Mutating a minibinder against a bacterial DUF4440 domain-containing protein

The target is a bacterial DUF4440 domain-containing protein, possibly one domain of it: MRILMLCSLFIAAGMTAQVDPNSELYKTFQQKDSILFDAGFNNCELDLLADQLTDDLEFYHDQGGFQDKAAFLKAMKDNICSSPSQKPIRKLVDGSMKVYPMYDNGILYGAIVEGTHEFYIKEPDKALYKTSSALFSGLWILENKNWKAKRIFSYHHLPSEK

The starting minibinder is: MEELSESQEALFEEIRELIEQNPEKRRRYAAVGKRIIFRDIDDEEEKERLEEEFLERIERLAAE

Structure prediction before any mutation:
């Protein structure tokens, strides 16, 4: 019983020791996550998605391997956005996102964003069903006052029970 | 309109710039901005009001 109480305390304390979820920086990355994955991945606004990425984007998937920006956008078009009969859907796990700002001589230049996301399939006239979960992290860089994703990692993919 | 936060204003400006570059996508990009900025508002009446004000602001800036 003491172990469970300690875990509860650490969970609560750990949630408050990171970038404050009510901070503007955290809210910025909630918005960026939504543009990248809700607008882009889920709703296939691929031009908007492309605008969120540096020209030298590198994407690393623990089962799909490496993709540069052109390959990533092609995979989004061909594999994620081409099959309305079995459309992949991504959901961020509530409360899982963490933001770690990065400074150089006191000047904010980047941020590491990490969390847990889940993948589902949407078929017409059927409820969503979950297919997997994974960890993600990404390096975002301030580029001309805009945040752009430079490195994205999606890893520890685990299939869901049906 | 109630004031937007710094992060919400930054997204508004980013959407405006994208629309300026791609005027034919104004409706699609405004819809994305609307959905993301106001997604966490539980009061449906307030959400609808803020969404309408956002869209009106986009239309005013596009007309300039």
């Amino acid at each position: 019983m003491r172990i469970l109480m300690l875990c509860s305390l650490f969970i609560a304390a750990g949630m408050t020791a990171q970038v404050d979820p009510n901070s503007e920086l955290y809210k910025t990355f909630q918005q960026k996550d939504s543009i990248l994955f809700d607008a882009g991945f889920n709703n296939c606004e691929l031009d908007l998605l492309a605008d969120q990425l540096t020209d030298d984007l590198e994407f690393y998937h623990d089962q799909g391997g490496f993709q540069d920006k052109a390959a990533f956008l092609k995979a989004m078009k061909d594999n994620i956005c081409s099959s309305p009969s079995q459309k992949p859907i991504r959901k961020l796990v509530d409360g899982s996102m963490k933001v770690y700002p990065m400074y150089d001589n006191g000047i904010l230049y980047g941020a590491i964003v990490e969390g847990t996301h889940e993948f589902y399939i949407k078929e017409p006239d059927k409820a969503l069903y979950k297919t997997s979960s994974a960890l993600f992290s990404g390096l975002w860089i301030l580029e001309n006052k805009n945040w752009k994703a430079k490195r994205i990692f999606s890893y520890h993919h685990l299939p869901s029970e049906k | 309109m109630e004031e937007l936060s710094e992060s919400q204003e930054a997204l508004f400006e980013e959407i405006r710039e994208l629309i300026e570059q791609n005027p034919e996508k104004r409706r699609r990009y405004a819809a994305v901005g609307k959905r993301i900025i106001f997604r966490d508002i539980d009061d449906e009446e307030e959400k609808e009001r803020l969404e309408e004000e956002f869209l009106e602001r986009i239309e005013r800036l596009a007309a300039e």

All structures and mutation effects here are computed predictions, not measurements.

1. The first round makes I36M in the binder's second helix, where isoleucine rests against target Q31, S34 and I35. Predicted engagement of the target wanes, so the starting design remains the parent sequence, the best so far on which each round builds. The variant cannot be placed reliably on the target. Perhaps branched isoleucine fits this helical surface better than long, flexible methionine.

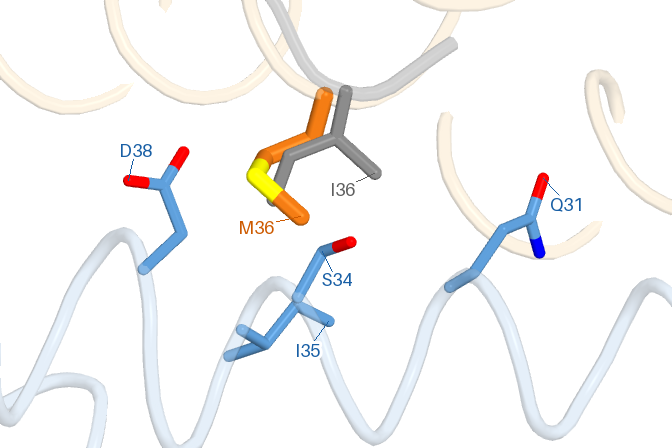
I36M is overlaid on the parent's pose near target Q31, S34, I35 and D38, with the old side chain gray, the new one orange and target residues blue. Only one of the repeated predictions is pictured each time, with dashes for its possible hydrogen bonds; the text follows the consensus of the predictions, so the two can differ.

2. This round pairs L18A with D40N. Binder L18, in the first helix, lies against target D51, while loop residue D40 has no steady partner. I'd call the pair a big winner for predicted binding, and both mutations enter the parent sequence. A18 only grazes target L48, and N40 hydrogen-bonds to target Q30. Removing a greasy side chain from beside a carboxylate may help, as may the new bond, but this round cannot separate them.

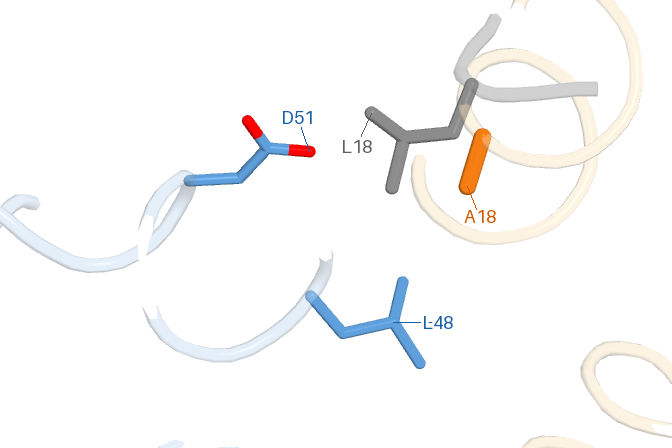
L18A is shown with target L48 and D51.

3. N40D restores aspartate in the binder's loop, where asparagine bonds to target Q30. Once it is in the sequence, predicted affinity is lower, so N40 stays. D40 hardly reaches target Q30. Because A18 is retained, this isolates a benefit of asparagine in this parent, plausibly from its amide hydrogen bond.

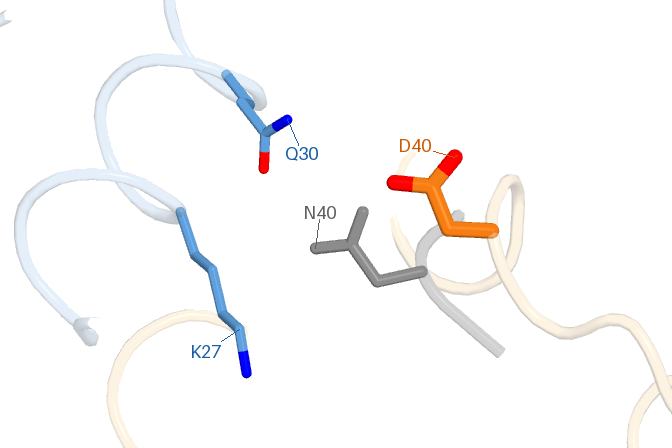
N40D is shown with target K27 and Q30.

4. V32F and R39S come together. Binder V32, in the second helix, nestles against target A39 and L48, and loop residue R39 hydrogen-bonds to target S34 and the backbone of Q30. Carrying both, the binder is predicted to bind far more weakly than the parent sequence. F32 meets target A39, N43 and E45 but leaves L48, S39 has no steady contact, and binder K25 gains a salt bridge to target E45. The ring may be too bulky, the serine too short, or both.

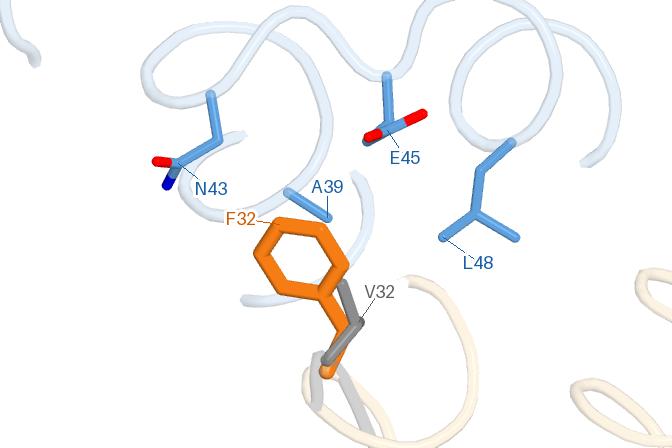
V32F is shown with target A39, N43, E45 and L48.

5. Q8N and E14H alter the binder's first helix. Q8 brushes target Q31, while E14 forms a salt bridge with target K32 and a hydrogen bond with Q52. Modelled engagement falls sharply, and neither is kept. N8 bonds to target Q31, but H14 only skims K32, and binder S7, R39 and N40 each lose a hydrogen bond. Losing glutamate's charge pairing is a likely cause, though Q8N may contribute.

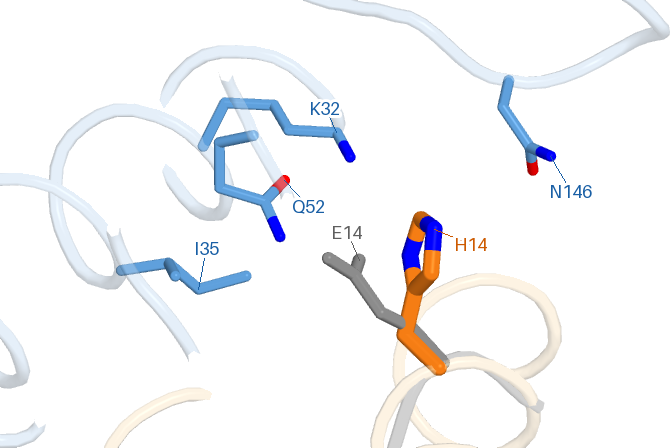
E14H is shown with target K32, I35, Q52 and N146.

6. R28H replaces a second-helix arginine that forms a salt bridge with E45 in a target loop. I'd call it a heavy loser for predicted binding, and R28 stays. Histidine scarcely contacts target E45, and the bond from binder N40 to target Q30 disappears. Shorter and mostly uncharged, histidine probably supplies neither the reach nor the charge for the bridge.

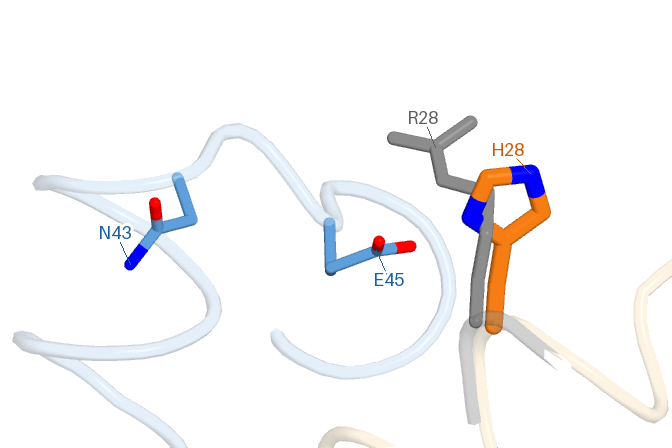
R28H is shown with target N43 and E45.

7. R28L puts leucine in place of the same arginine, the partner of target E45. With it in the sequence, expected affinity is far lower, and the parent stands. No dependable bound arrangement emerges, so there are no new contacts to read. Together with the histidine result, this suggests that the positive charge matters here.

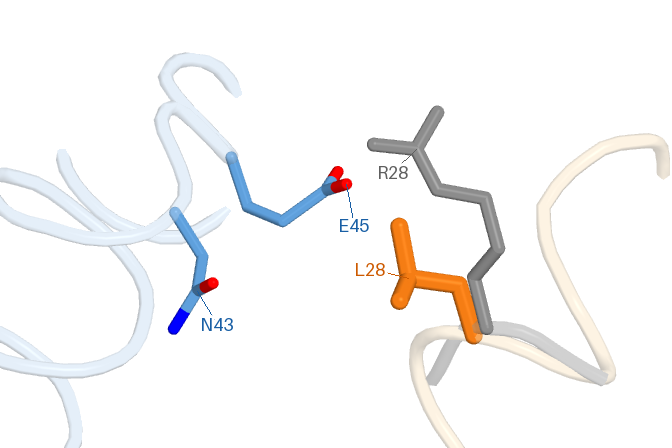
R28L is shown with target N43 and E45.

8. R39Q changes the binder loop residue that bonds to target S34 and the Q30 backbone. Carrying it, the binder is predicted to bind more strongly, and it becomes the parent sequence. Q39 keeps only the bond to target S34, while binder R28 now also packs against target E45. Glutamine may offer enough reach without placing a positive charge near target K27. Notice that a design can improve while giving up a hydrogen bond.

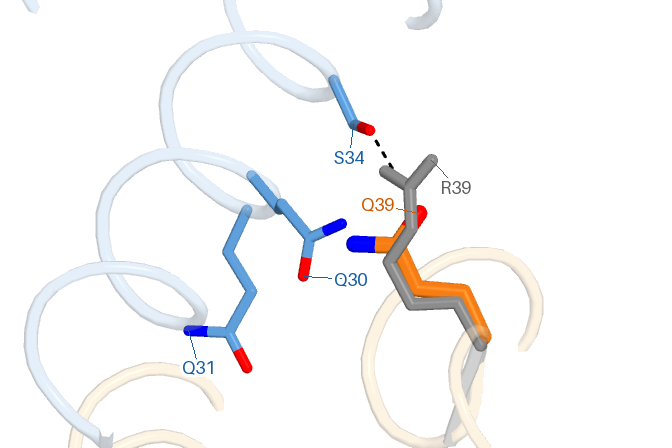
R39Q is shown with target Q30, Q31 and S34.

9. I37A and E51M change a second-helix residue that grazes target Q31 and a third-helix residue with no steady target contact. Predicted engagement weakens, and both are dropped. Neither new side chain holds the target, and packing is lost between binder L11 and target I35 and between binder R28 and target E45. Either mutation might shift how the binder's helices sit together.

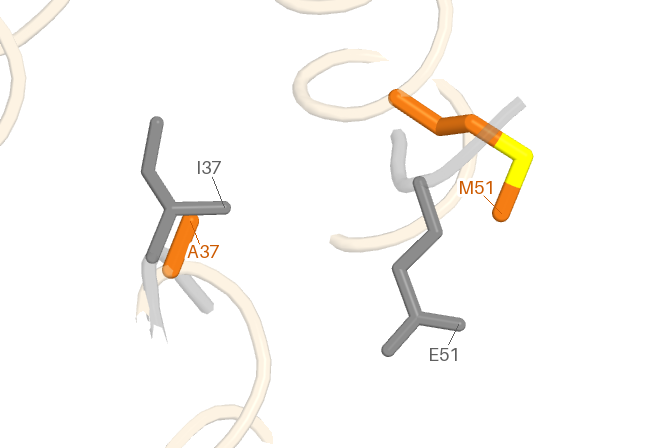
I37A and E51M are shown, with no target residue close enough to draw.

10. A18Q lengthens a first-helix side chain that only brushes target L48. I'd call it a loser for predicted binding, so A18 stays. Q18 packs against target L48 and bonds to D51, but binder E14 now sits near the like-charged target D51, and binder R28 loses its packing on target E45. These indirect costs may outweigh the added contacts.

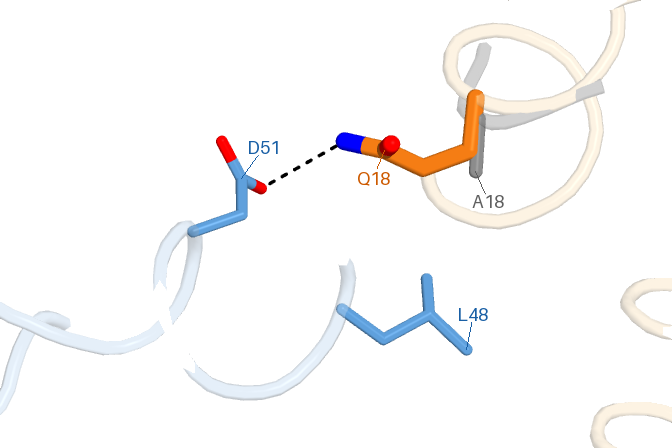
A18Q is shown with target L48 and D51.

11. Q21K adds a positive charge at a first-helix position with no steady target partner. With lysine in place, computed affinity is about the same, and the parent keeps Q21. K21 finds no partner either, which probably explains the indifference.

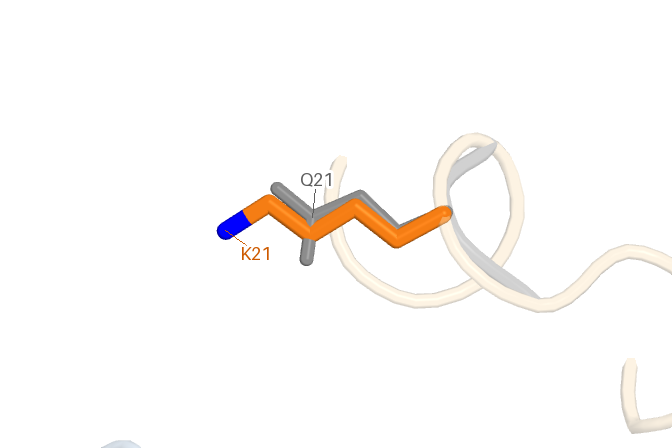
Q21K is shown, with no target residue close enough to draw.

12. S5R is combined with R35Q. S5, in the binder's opening loop, hydrogen-bonds to target E24, and R35, in its second helix, forms a salt bridge with target D38. This variant is expected to bind far more weakly than the parent sequence and is set aside. R5 bridges to target E24 but approaches the positive K27, and binder E6 loses its backbone bond and packing with E24. Q35 barely reaches target D38. Disruption at either site could account for the drop.

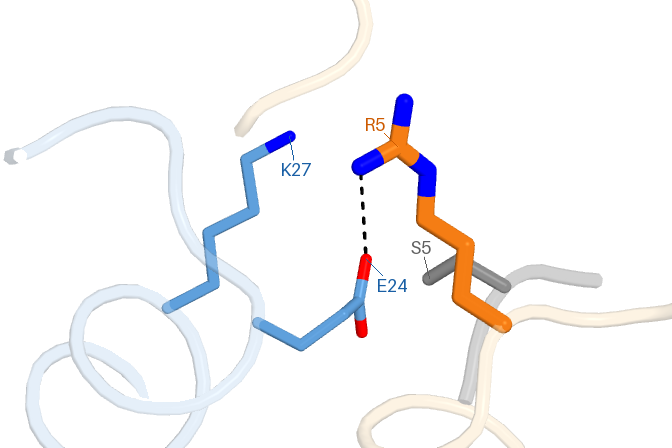
S5R is shown with target E24 and K27.

13. R26E reverses the charge of a second-helix residue with no steady target contact. Modelled engagement wanes, and R26 is retained. E26 makes no steady contact either, though binder R28 stops packing against target E45. Direct contacts do not explain this, but extra negative charge may be unwelcome near the target's acidic E45 and D47.

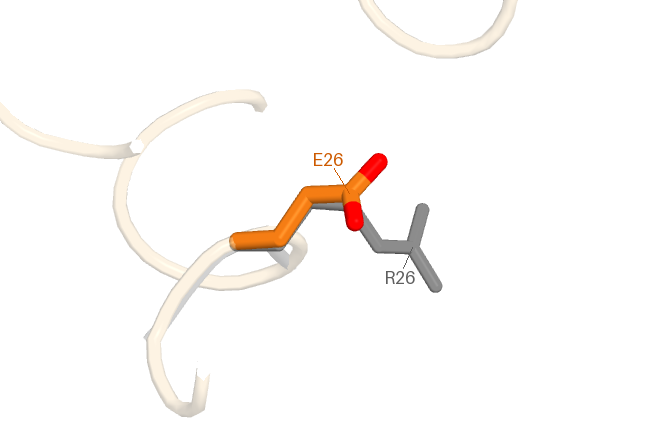
R26E is shown, with no target residue close enough to draw.

14. R35E and N40L replace the binder's salt-bridge partner for target D38 and its hydrogen-bond partner for target Q30. I'd call the pair a major loser for predicted binding, and neither carries forward. E35 hardly touches target D38, L40 lies against target Q30 and Q31, and binder Q39 loses its bond to target S34. An acid facing an acid is probably costly, although leucine's inability to form side-chain hydrogen bonds may also count.

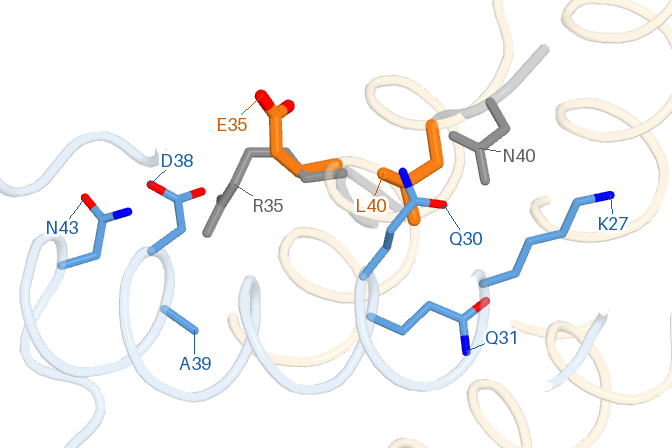
N40L and R35E are shown with target K27, Q30, Q31, D38, A39 and N43.

15. R28K and V32M both fall in the binder's second helix, where R28 packs and pairs with target E45 and V32 sits against target A39 and L48. Once both are in, predicted affinity is far lower, and the parent is unchanged. The new residues keep the same partners, and binder K25 adds a bridge to target E45, so the contacts do not explain the loss. The exact shape of arginine or valine may matter.

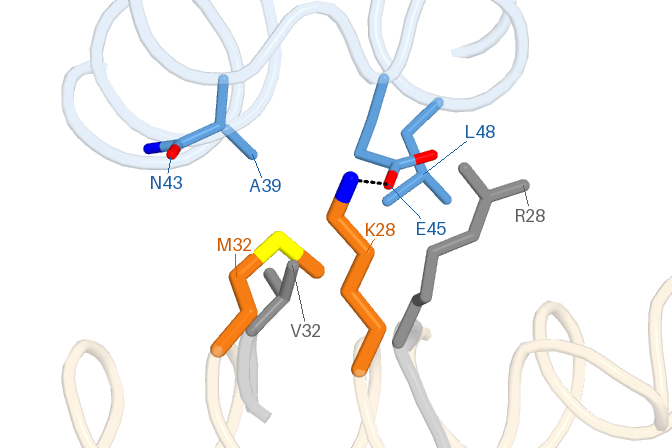
V32M and R28K are shown with target A39, N43, E45 and L48.

16. S7N accompanies R35K. Binder S7, in the first helix, bonds through its backbone to target E24 and Q31, bonds through its side chain to E24, and fits against K27 and T28. Binder R35 pairs with target D38. Carrying both mutations, the binder is predicted to be far weaker than the parent sequence, which stands. K35 keeps the bridge and N7 bonds to target E24 and Q31, but serine's backbone bonds and packing vanish, as does binder E6's hold on E24. Asparagine may be too large here, though lysine could share the blame.

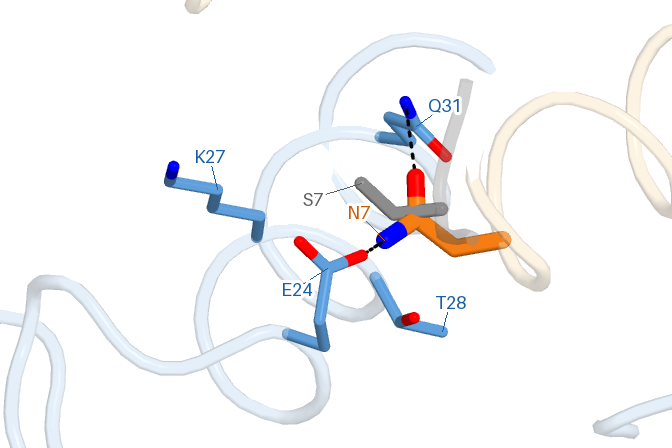
S7N is shown with target E24, K27, T28 and Q31.

17. Q8F and R35V put hydrophobic residues where the binder skims target Q31 and bridges to target D38. Predicted engagement drops steeply, and both are discarded. F8 and V35 only graze those partners. Binder Q39 gains a bond to target D38, but binder L11, R28 and N40 each lose a contact. The missing salt bridge is a plausible cause, though it is not isolated.

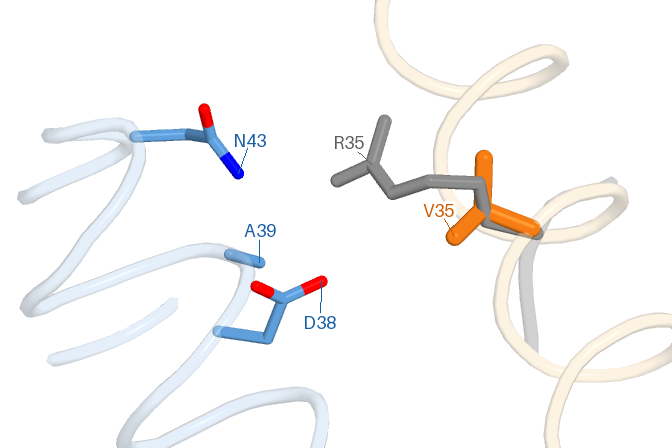
R35V is shown with target D38, A39 and N43.

18. L11I and V32I reshape two hydrophobic binder residues. L11, in the first helix, packs against target Q31 and I35, and V32 against target A39 and L48. I'd call this pair a big loser for predicted binding, and the parent stays. Both isoleucines keep those partners and I32 adds target E45, but binder S7 loses its packing on target K27 and its backbone bond to Q31. Altered branching or extra bulk may nudge the first helix out of place.

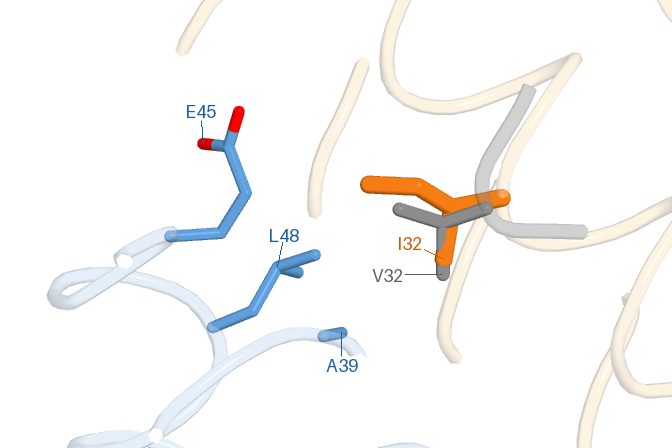
V32I is shown with target A39, E45 and L48.

19. S5T and N40D change binder loop residues that hydrogen-bond to target E24 and Q30, respectively. With both in the sequence, expected affinity is essentially unchanged, and the parent is kept. T5 preserves its bond, while D40 trades target Q30 for packing and a salt bridge with K27. That bridge, absent in round 3, may offset the lost bond, although this variant also differs in having T5 and Q39.

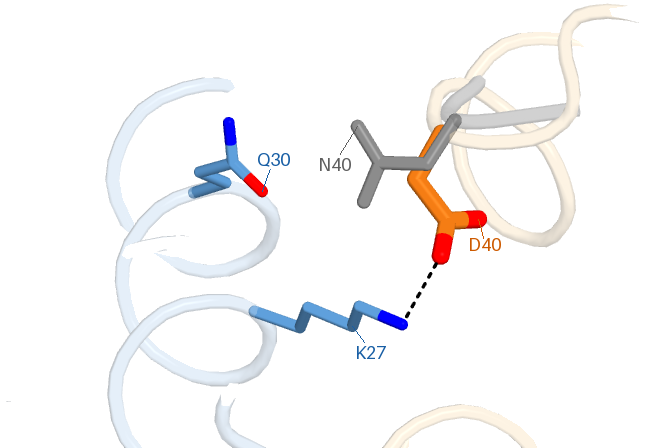
N40D is shown with target K27 and Q30.

The best design carries L18A, R39Q and D40N, has a confidently modelled interface, and is predicted to bind far better than the start: MEELSESQEALFEEIREAIEQNPEKRRRYAAVGKRIIFQNIDDEEEKERLEEEFLERIERLAAE

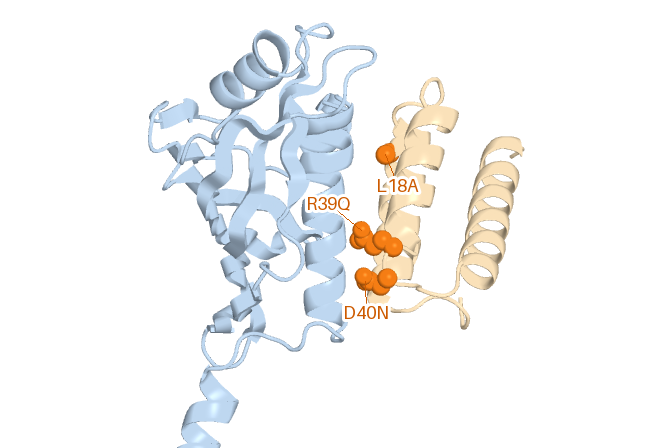
The final complex is shown with the target pale blue, the binder pale orange and the side chains that differ from the start as orange spheres.

The predictions favor a closely fitted hydrophobic center, with binder L11 and I36 against target Q31 and I35, binder Y29 against target L48, and binder V32 against target A39 and L48. Around it they favor complementary charges: binder E14 for target K32, and binder K25, R28 and R35 for target D47, E45 and D38. The case for R28 is the most direct, since positions 11, 14, 32 and 35 change only alongside other mutations, and K25 and Y29 are never varied.

At the edges, the predictions favor small hydroxyl side chains at binder positions 5 and 7 beside target E24, alanine at 18, and neutral amides at 39 and 40 for target S34 and Q30, with aspartate at 40 tolerated in one context. They disfavor methionine at binder position 36, glutamate at 26, and variants that enlarge V32 or give up the salt bridges at 14, 28 or 35, even when new contacts appear in exchange.